# An antibody Fv against a probable Brix domain-containing ribosomal biogenesis protein

Target sequence: MMLITTSHRPTRRTRSFGHDLERVFPNSLYMTRGKKTIQELLMEAYDRGYERLLIINVWKGNPLKMTFIKVHPDDWGYLGYLYLHGVKLQREMGFRGLNPIREDMPLVVTTAKRVGLDHLAFAQVFSELTTGKFVPRGDKSLLSIADKYNTDVLAVIERHPRGIVVNFYRLDVTKERAVGPLINVKIWIMEDGRRWDYKEAFGIKVKPRRKEGEAEEGARKDSH

Starting Fv, numbered sequentially along each chain: VH: QVELVQSGAEVKKPGESLKISCKGSGYSFTDYWIGWVRQAPGKGLEWMGYIYPGDSDTRYSPSFQGQVTISADKSISTAYLQWSSLKASDTAMYYCARLSGELLDAFDIWGQGTLVTVSS VL: DIALTQPASVSGSPGQSITISCTGTSSDVGGYDYVSWYQQHPGKAPKLMIYEVSNRPSGVSNRFSGSKSGNTASLTISGLQAEDEADYYCSSYTSSSTYVVFGGGTKLTVL

Predicted starting complex, target first:
């Protein structure tokens, strides 16, 4: 499915997040970045038969950005980016020592019940980024979806007051709750121009800025 | 039968306030987003925003952010669209519509519309 | 706000097929399978005819069909009937700032 690595000089938390993703993306591998270039990583991913390269970037010790790259020897390219409010690791959700998934099964991408249009849009986008299978939720249970598509692993897009959450289930581990990791997305951007920004979605006014840095600004009508 | 019933037509002057209503019946009101759509005379449909009455999660189009208030009272299965100070340009037909729970991406039930006329 | 581009009017004779186009961008019609079509008769509320590009809700005639290619969605009405004379609007999800965008509308005249 994908080769997962980090920016240069990752923190322990970022490595843990990469390993957690390895355990919920079927047939995927976490690889230490070391001194490897993007071109070397693409060649490694291609030689191993991966369709995607995922790079996790850090800021102040936290994983803050996920970069998804299409793997192809002559036609590789950046697909899109997730900018994060934060993550919750599997160990922080009470799960340790999960085995990677080596069986031939899809990652199913679906939503919680009763989501908004931006969650539906992101579910489609996330399935494109990950090569997952998007399945609309409707009133179906996760168990019925998993049974229909012959999988144990689901990424569930959920509502959040200030973002969009991705939460992972491994039904071979437990049917009662998510195992994680949990990903709280604040911005996502596709190279084709599709995007979502929590400040726009929640009506947070952005002050005029001429610098590249972010400015946080105050009053929001959607904070009821 | 599943339906949305809107309040009656309004004739107002600029600067007046107004609150129009949309009552849902025949389904679990708190489980579905309710959207508001404007149609100016002789014009097309324009998205204003929507609310999830279960927790009052509310989203606005930029053109209407700060111009109107969308709210709901789940105890009486009613959504509202409200202006604090009407303008002549607010003259339009206003529809409420339910986002389908099974379709997930479409407005399957529409209210009959509320005509708002703002003139001096 | 950005409106999806529809022809202002189309016409056809009873029994013919007609097609209404809805052109957007890779950020809306081209980017998502969340394209819907609505029929509106004069003085009435819109009615959902097509959702998810090509699906018909229960109770909508199979004379109505939808498709998409690139950034253009299409509504096709076969076996045209007098009651099909109405305004038709497409819609799509677009962004976190706007959410839903409608087309400008197409008046269908049955000759």
């Amino acid at each position: 499915m994908m080769l997962i690595t980090t920016s240069h000089r990752p923190t322990r938390r970022t490595r843990s997040f990469g390993h957690d993703l390895e355990r919920v993306f079927p047939n995927s591998l976490y690889m230490t970045r070391g001194k490897k270039t993007i071109q070397e990583l693409l060649m490694e991913a291609y030689d191993r038969g991966y369709e995607r390269l995922l790079i996790i970037n850090v800021w102040k010790g936290n994983p803050l950005k996920m970069t998804f790259i299409k793997v192809h020897p002559d036609d590789w390219g950046y697909l899109g980016y997730l900018y994060l409010h934060g993550v919750k690791l599997q160990r922080e959700m009470g799960f340790r020592g999960l085995n990677p998934i080596r069986e031939d099964m899809p990652l199913v991408v679906t939503t919680a019940k009763r989501v908004g249009l931006d969650h539906l849009a992101f579910a489609q986008v996330f399935s494109e980024l990950t090569t997952g299978k998007f399945v609309p939720r409707g009133d179906k249970s996760l168990l019925s979806i998993a049974d229909k598509y012959n999988t144990d692993v689901l990424a569930v897009i959920e509502r959040h007051p200030r973002g969009i959450v991705v939460n992972f289930y491994r039904l071979d581990v437990t049917k009662e709750r998510a195992v994680g990791p949990l990903i709280n997305v604040k911005i996502w951007i596709m190279e084709d121009g599709r995007r979502w920004d929590y400040k726009e979605a929640f009506g947070i006014k952005v002050k005029p800025r001429r610098k590249e840095g972010e400015a946080e600004e105050g009053a929001r009508k959607d904070s009821h | 039968q599943v339906e949305l019933v809107q309040s009656g037509a309004e004739v107002k002057k600029p600067g007046e306030s107004l609150k129009i209503s949309c009552k849902g019946s025949g389904y679990s009101f708190t489980d579905y987003w309710i959207g508001w759509v404007r149609q100016a005379p002789g014009k097309g449909l324009e998205w204003m925003g929507y609310i999830y009455p279960g927790d009052s999660d509310t989203r606005y189009s930029p053109s209407f952010q700060g111009q109107v208030t969308i709210s709901a009272d789940k105890s009486i299965s009613t959504a509202y669209l409200q202006w604090s100070s009407l303008k002549a340009s607010d003259t339009a037909m206003y529809y409420c519509a339910r986002l389908s729970g099974e379709l997930l991406d479409a407005f399957d039930i529409w209210g009959q519309g509320t005509l708002v006329t703002v003139s001096s | 706000d950005i409106a999806l581009t529809q022809p202002a009017s189309v016409s056809g004779s009873p029994g013919q097929s007609i097609t209404i186009s809805c052109t957007g961008t890779s950020s809306d019609v081209g980017g998502y399978d969340y394209v819907s079509w609505y029929q509106q008769h004069p003085g009435k509320a819109p009615k959902l005819m097509i959702y998810e590009v090509s699906n018909r809700p229960s109770g909508v005639s199979n004379r109505f069909s939808g498709s998409k290619s690139g950034n253009t969605a299409s509504l096709t009405i076969s076996g045209l009937q007098a009651e099909d004379e109405a305004d038709y609007y497409c819609s799509s999800y677009t962004s976190s700032s706007t959410y839903v965008v409608f087309g400008g509308g197409t008046k269908l005249t049955v000759l």

All structures and binding effects below came from computation, not measurement.

## Heavy-chain CDR-H3 and neighboring aromatics

Round 1 made the heavy-chain replacements L99→H and L103→I. L99 had rested against target L117, while L103 had no stable contact. With both, the binder was predicted to bind about as tightly, so the starting design remained the parent sequence. H99 only grazed target L117 and I103 reached target P136, changes that may have offset each other.

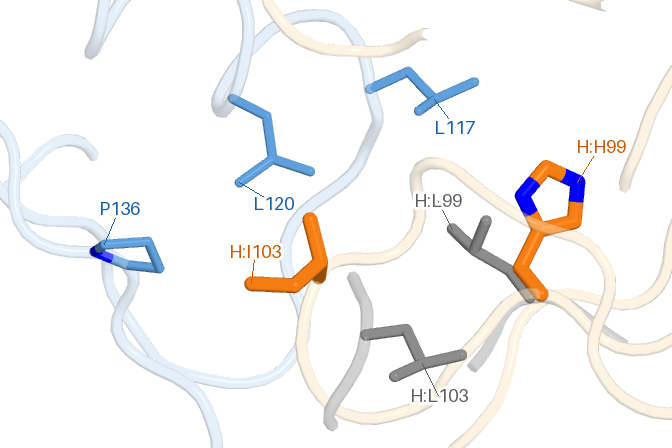
Heavy-chain L99→H and L103→I near target L117, L120 and P136, with old side chains gray, new ones orange and target residues blue. Throughout, dashed lines are the polar contacts of just the one model drawn; the description keeps to bonds found in a majority of the models.

Round 2 combined heavy-chain Y50→I and L104→R. Y50 had touched target L117 and hydrogen-bonded to its backbone; L104 had lain against target L120 and G138. Predicted binding was judged equivalent, and neither replacement was kept. I50 lost contact, but light-chain Y99 picked up the bond to target L117 and heavy-chain R104 bonded to the target K113 backbone, perhaps compensating.

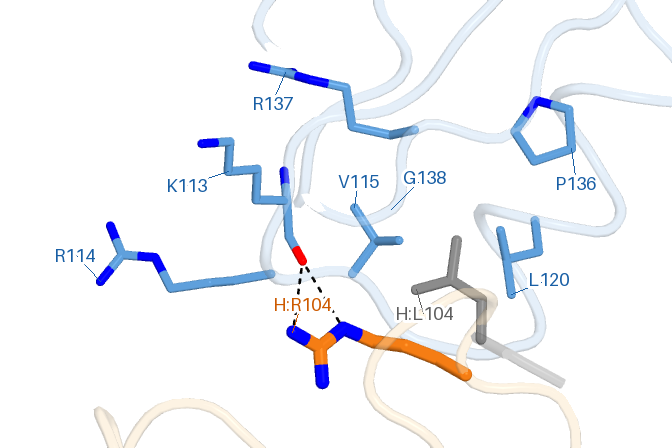
Heavy-chain L104→R near target K113, L120 and G138.

Round 3 paired heavy-chain Y50→I with light-chain Y34→W. Y34 had contacted target L120 and hydrogen-bonded to its backbone. Against the parent sequence, the pair conferred greatly diminished predicted binding and was dropped. No reliable pose emerged. Losing two hydroxyls that bonded to the target backbone may have been too costly, or tryptophan too bulky.

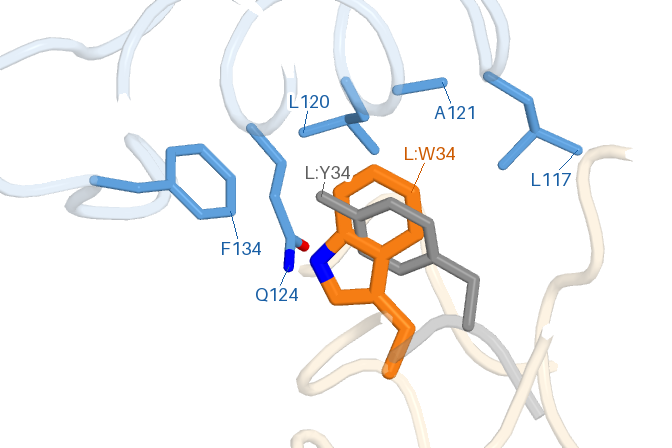
Light-chain Y34→W near target L120, Q124 and F134.

Round 4 tried heavy-chain L99→H with D105→P. L99 had leaned on target L117, and D105 had brushed target L117 and L120. Per the model, the pair probably enhanced recognition, and this variant became the parent sequence. H99 kept the contact with target L117. Heavy-chain L104 lost its contacts, while E102 in the same loop met target K113 and bonded to the backbone of target R114 and V115. Since H99 had brought no gain in round 1, proline may have helped by restricting the loop's shape, though it was never tested alone.

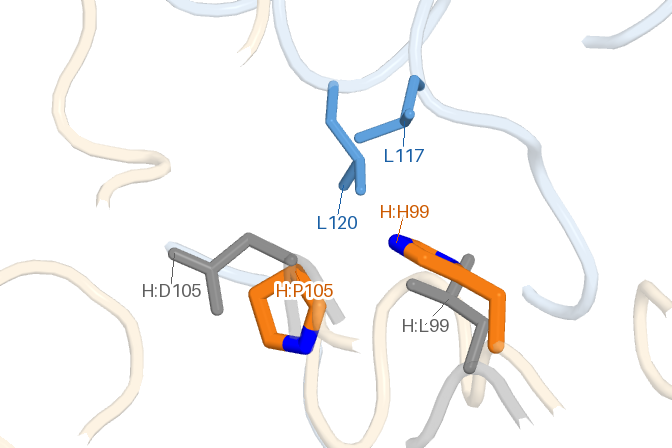
Heavy-chain L99→H and D105→P near target L117 and L120.

## Heavy-chain CDR-H2 and light-chain CDR-L1

Round 5 introduced heavy-chain D57→S and light-chain G31→W. D57 had formed a salt bridge with target R159, and the G31 backbone had bonded to target R194. The computed effect on binding was strongly detrimental, and both were discarded. Without a dependable pose, either the missing charge or crowding at the former glycine could have been responsible.

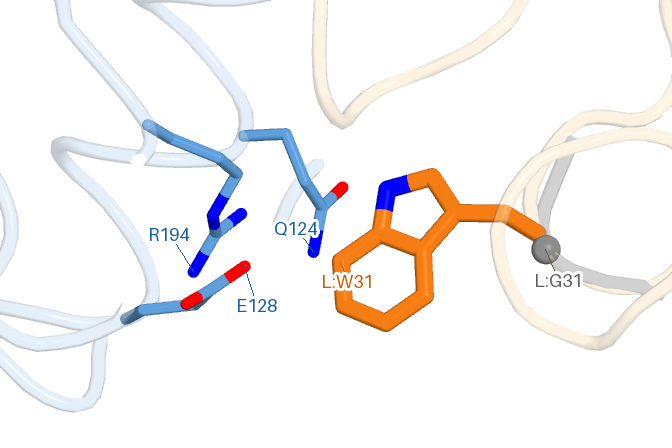
Light-chain G31→W near target Q124, E128 and R194, with the old binder laid onto the new pose.

Round 6 joined heavy-chain Y50→I to light-chain Y32→W. Y32 had sat against target A121 and R194. With these replacements, the binder was predicted to bind far less tightly, and the parent sequence stood. The complex could not be modelled confidently. Y50→I had been tolerated in round 2, albeit with a different partner, so the larger ring was a plausible cause.

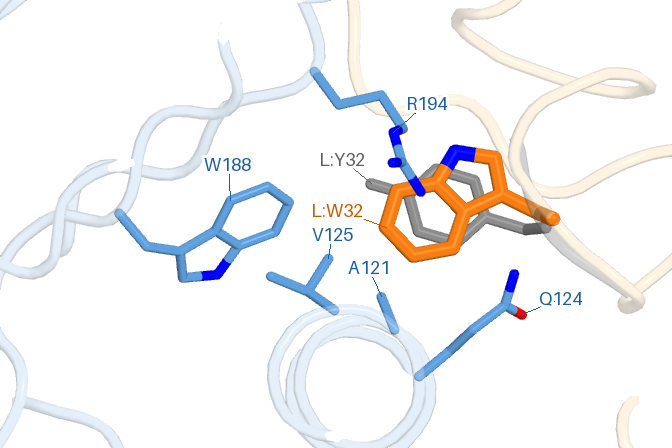
Light-chain Y32→W near target A121, W188 and R194.

## The tips of the heavy-chain loops

Round 7 made heavy-chain L103→I and L104→T. In this parent sequence, L103 had touched target G138 and D139, while L104 had no consistent partner. Predicted binding was judged better, and both were carried forward. I103 only skimmed target G138 and T104 made no lasting contact, so the contacts did not explain the gain.

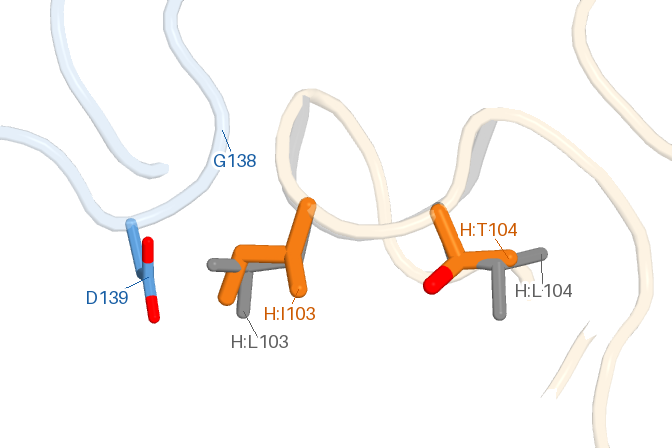
Heavy-chain L103→I and L104→T near target G138 and D139.

Round 8 tested heavy-chain S56→Y and E102→Q. S56 had no regular contact; E102 had pressed against target K113, R137 and G138 and bonded to the target backbone at R114 and V115. Relative to the parent sequence, the pair conferred much weaker modelled binding and was rejected. Y56 found no partner, and Q102 bonded to the backbone of target K113, R114 and G138. Removing a negative charge among basic target residues may have hurt, but the tyrosine's share was unknown.

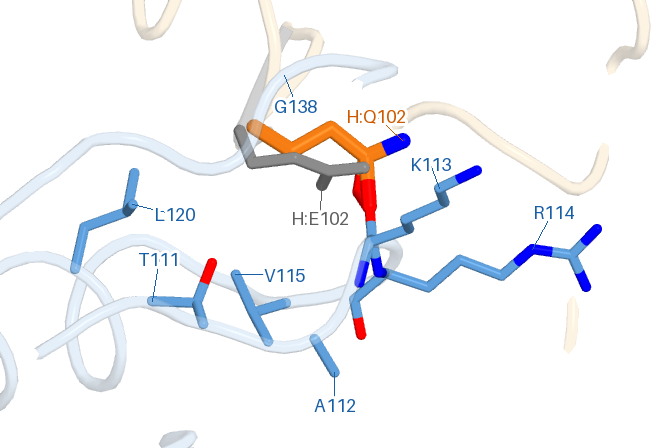
Heavy-chain E102→Q near target K113, R114, V115 and G138.

Round 9 coupled heavy-chain E102→Q with G54→D, at another position lacking steady contact. Per the model, this probably impaired recognition, and neither was retained. D54 engaged nothing, while Q102 exchanged the backbone bonds to target R114 and V115 for bonds to target K113 and G138. An amide both donates and accepts hydrogen bonds, whereas a carboxylate only accepts, which may explain the rearrangement.

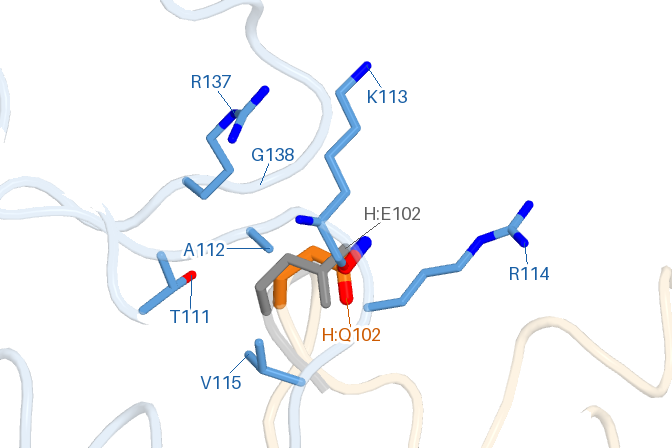
Heavy-chain E102→Q near target K113, R114, R137 and G138.

## Light-chain CDR-L1 and CDR-L3

Round 10 made light-chain S26→R and Y99→F. S26 had scarcely reached target D192 and R194; Y99 had rested on target D118 and A201. The predicted effect on binding was favorable, and both entered the parent sequence. R26 formed a salt bridge with target D192, despite the nearby positive charge of target R194, and F99 preserved the ring's contacts. The new charge pair was a likely contributor, although neither replacement was isolated.

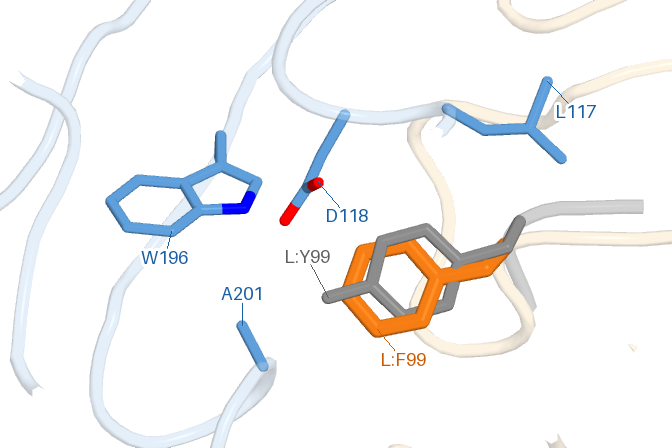
Light-chain Y99→F near target D118, W196 and A201.

Round 11 combined heavy-chain I103→V with light-chain D33→N and F99→L. I103 had grazed target G138, D33 had grazed target Q124, and F99 had contacted target D118 and A201. With all three, the modelled binder appeared to bind less tightly, so none was kept. V103 settled against target G138 and N33 changed little, but L99 lost target A201, suggesting that leucine lacked the ring's reach.

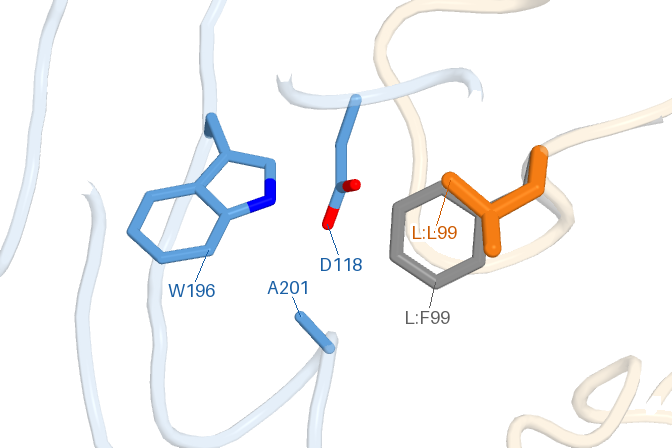
Light-chain F99→L near target D118, W196 and A201.

## Heavy-chain CDR-H3 and the light-chain rim

Round 12 brought together heavy-chain E102→Q and light-chain S27→K and S95→G. E102 had still held the target R114 and V115 backbone, S27 had brushed target G193 and R194, and S95 had lain against target R194. Computed binding was judged about equivalent, and the parent sequence stayed. Q102 bonded to target T111 and the backbone of target K113 and G138, K27 met target G193, and G95 lightly touched target R195. The new contacts may have balanced those lost.

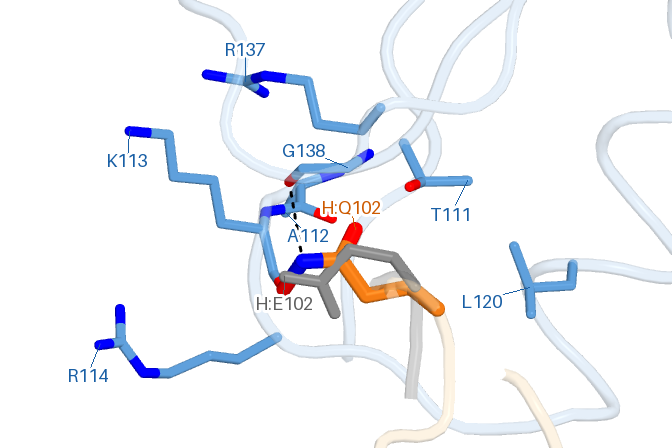
Heavy-chain E102→Q near target T111, K113, L120 and G138.

Round 13 applied only heavy-chain E102→Q and light-chain S27→K, starting from the same contacts. Judged against the parent sequence, they conferred diminished predicted binding and were set aside. K27 again met target G193, but Q102 hydrogen-bonded only through its backbone, to target G138. The glutamate's side-chain bonds apparently went unreplaced.

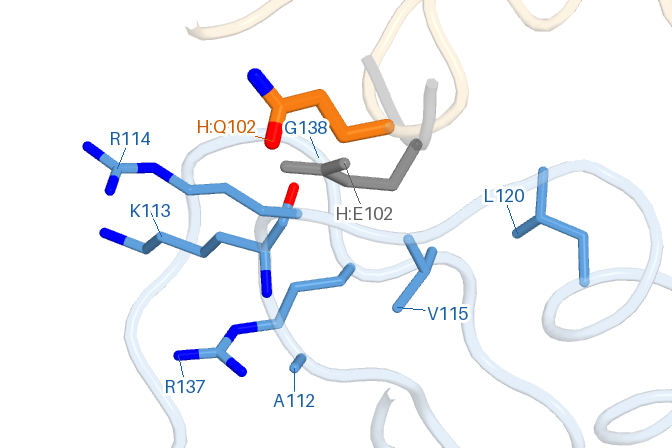
Heavy-chain E102→Q near target K113, R114, V115 and G138.

Round 14 made the single heavy-chain replacement H99→V, where histidine had rested on target L117. Per the model, it probably impaired recognition severely, and histidine stayed. V99 made no stable contact, and salt bridges vanished between heavy-chain D31 and target R114 and between heavy-chain D57 and target R159. Leucine and histidine could both reach target L117; the shorter, β-branched valine seemingly could not, and may have unsettled neighboring loops.

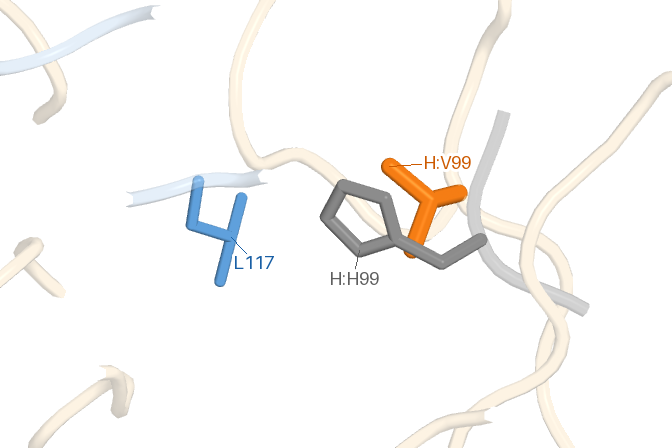
Heavy-chain H99→V near target L117.

Round 15 paired heavy-chain E102→Q, beside target R114 and V115, with light-chain S95→G, where serine had touched target R194. The modelled effect on binding was detrimental, and neither was adopted. Q102 bonded to the backbone of target K113 and G138, G95 only skimmed target R195, and light-chain Y34 lost its bond to the target L120 backbone. That loss may have mattered, as may the absence of the bond to target T111 seen in round 12.

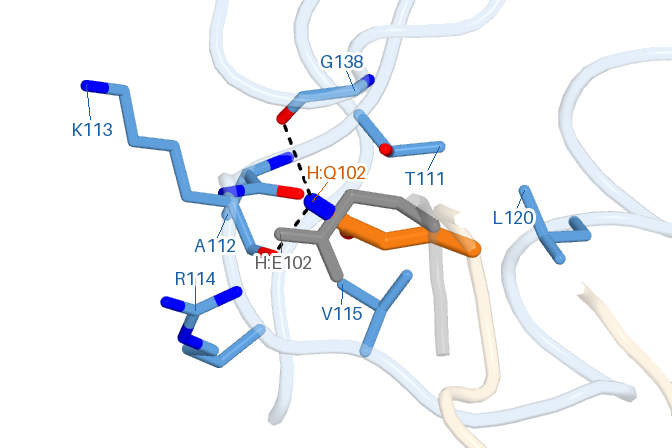
Heavy-chain E102→Q near target T111, K113, V115 and G138.

## The whole interface

The best design came from round 10 and was predicted to bind far better than the start. It carried heavy-chain L99→H, L103→I, L104→T and D105→P, with light-chain S26→R and Y99→F.

Final sequence: VH: QVELVQSGAEVKKPGESLKISCKGSGYSFTDYWIGWVRQAPGKGLEWMGYIYPGDSDTRYSPSFQGQVTISADKSISTAYLQWSSLKASDTAMYYCARHSGEITPAFDIWGQGTLVTVSS VL: DIALTQPASVSGSPGQSITISCTGTRSDVGGYDYVSWYQQHPGKAPKLMIYEVSNRPSGVSNRFSGSKSGNTASLTISGLQAEDEADYYCSSYTSSSTFVVFGGGTKLTVL

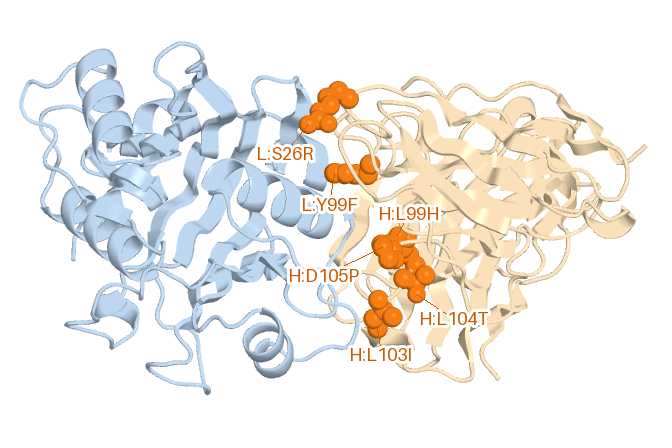
The final complex, with the target pale blue, the binder pale orange and side chains differing from the start as orange spheres.

The predictions favored complementary charges around an aromatic center. Acidic heavy-chain D31, D55, D57 and E102 faced the target's basic K113, R114, R137 and R159, while heavy-chain R59 and light-chain R26 paired with target D118 and D192, respectively. Heavy-chain W33 and Y50 and light-chain Y32, Y34, Y93 and F99 lined the target from V115 to A121, several bonding to its backbone. Heavy-chain position 99 suited a side chain long enough to reach target L117, and its loop fared best with I103, T104 and P105. Light-chain position 99 suited a ring, with no need for a hydroxyl.

The clearest choice to avoid was valine at heavy-chain 99. On evidence from combined replacements only, the predictions also disfavored tryptophan at light-chain 31, 32 or 34, leucine at light-chain 99, serine at heavy-chain 57 and, in all but one combination, glutamine at heavy-chain 102.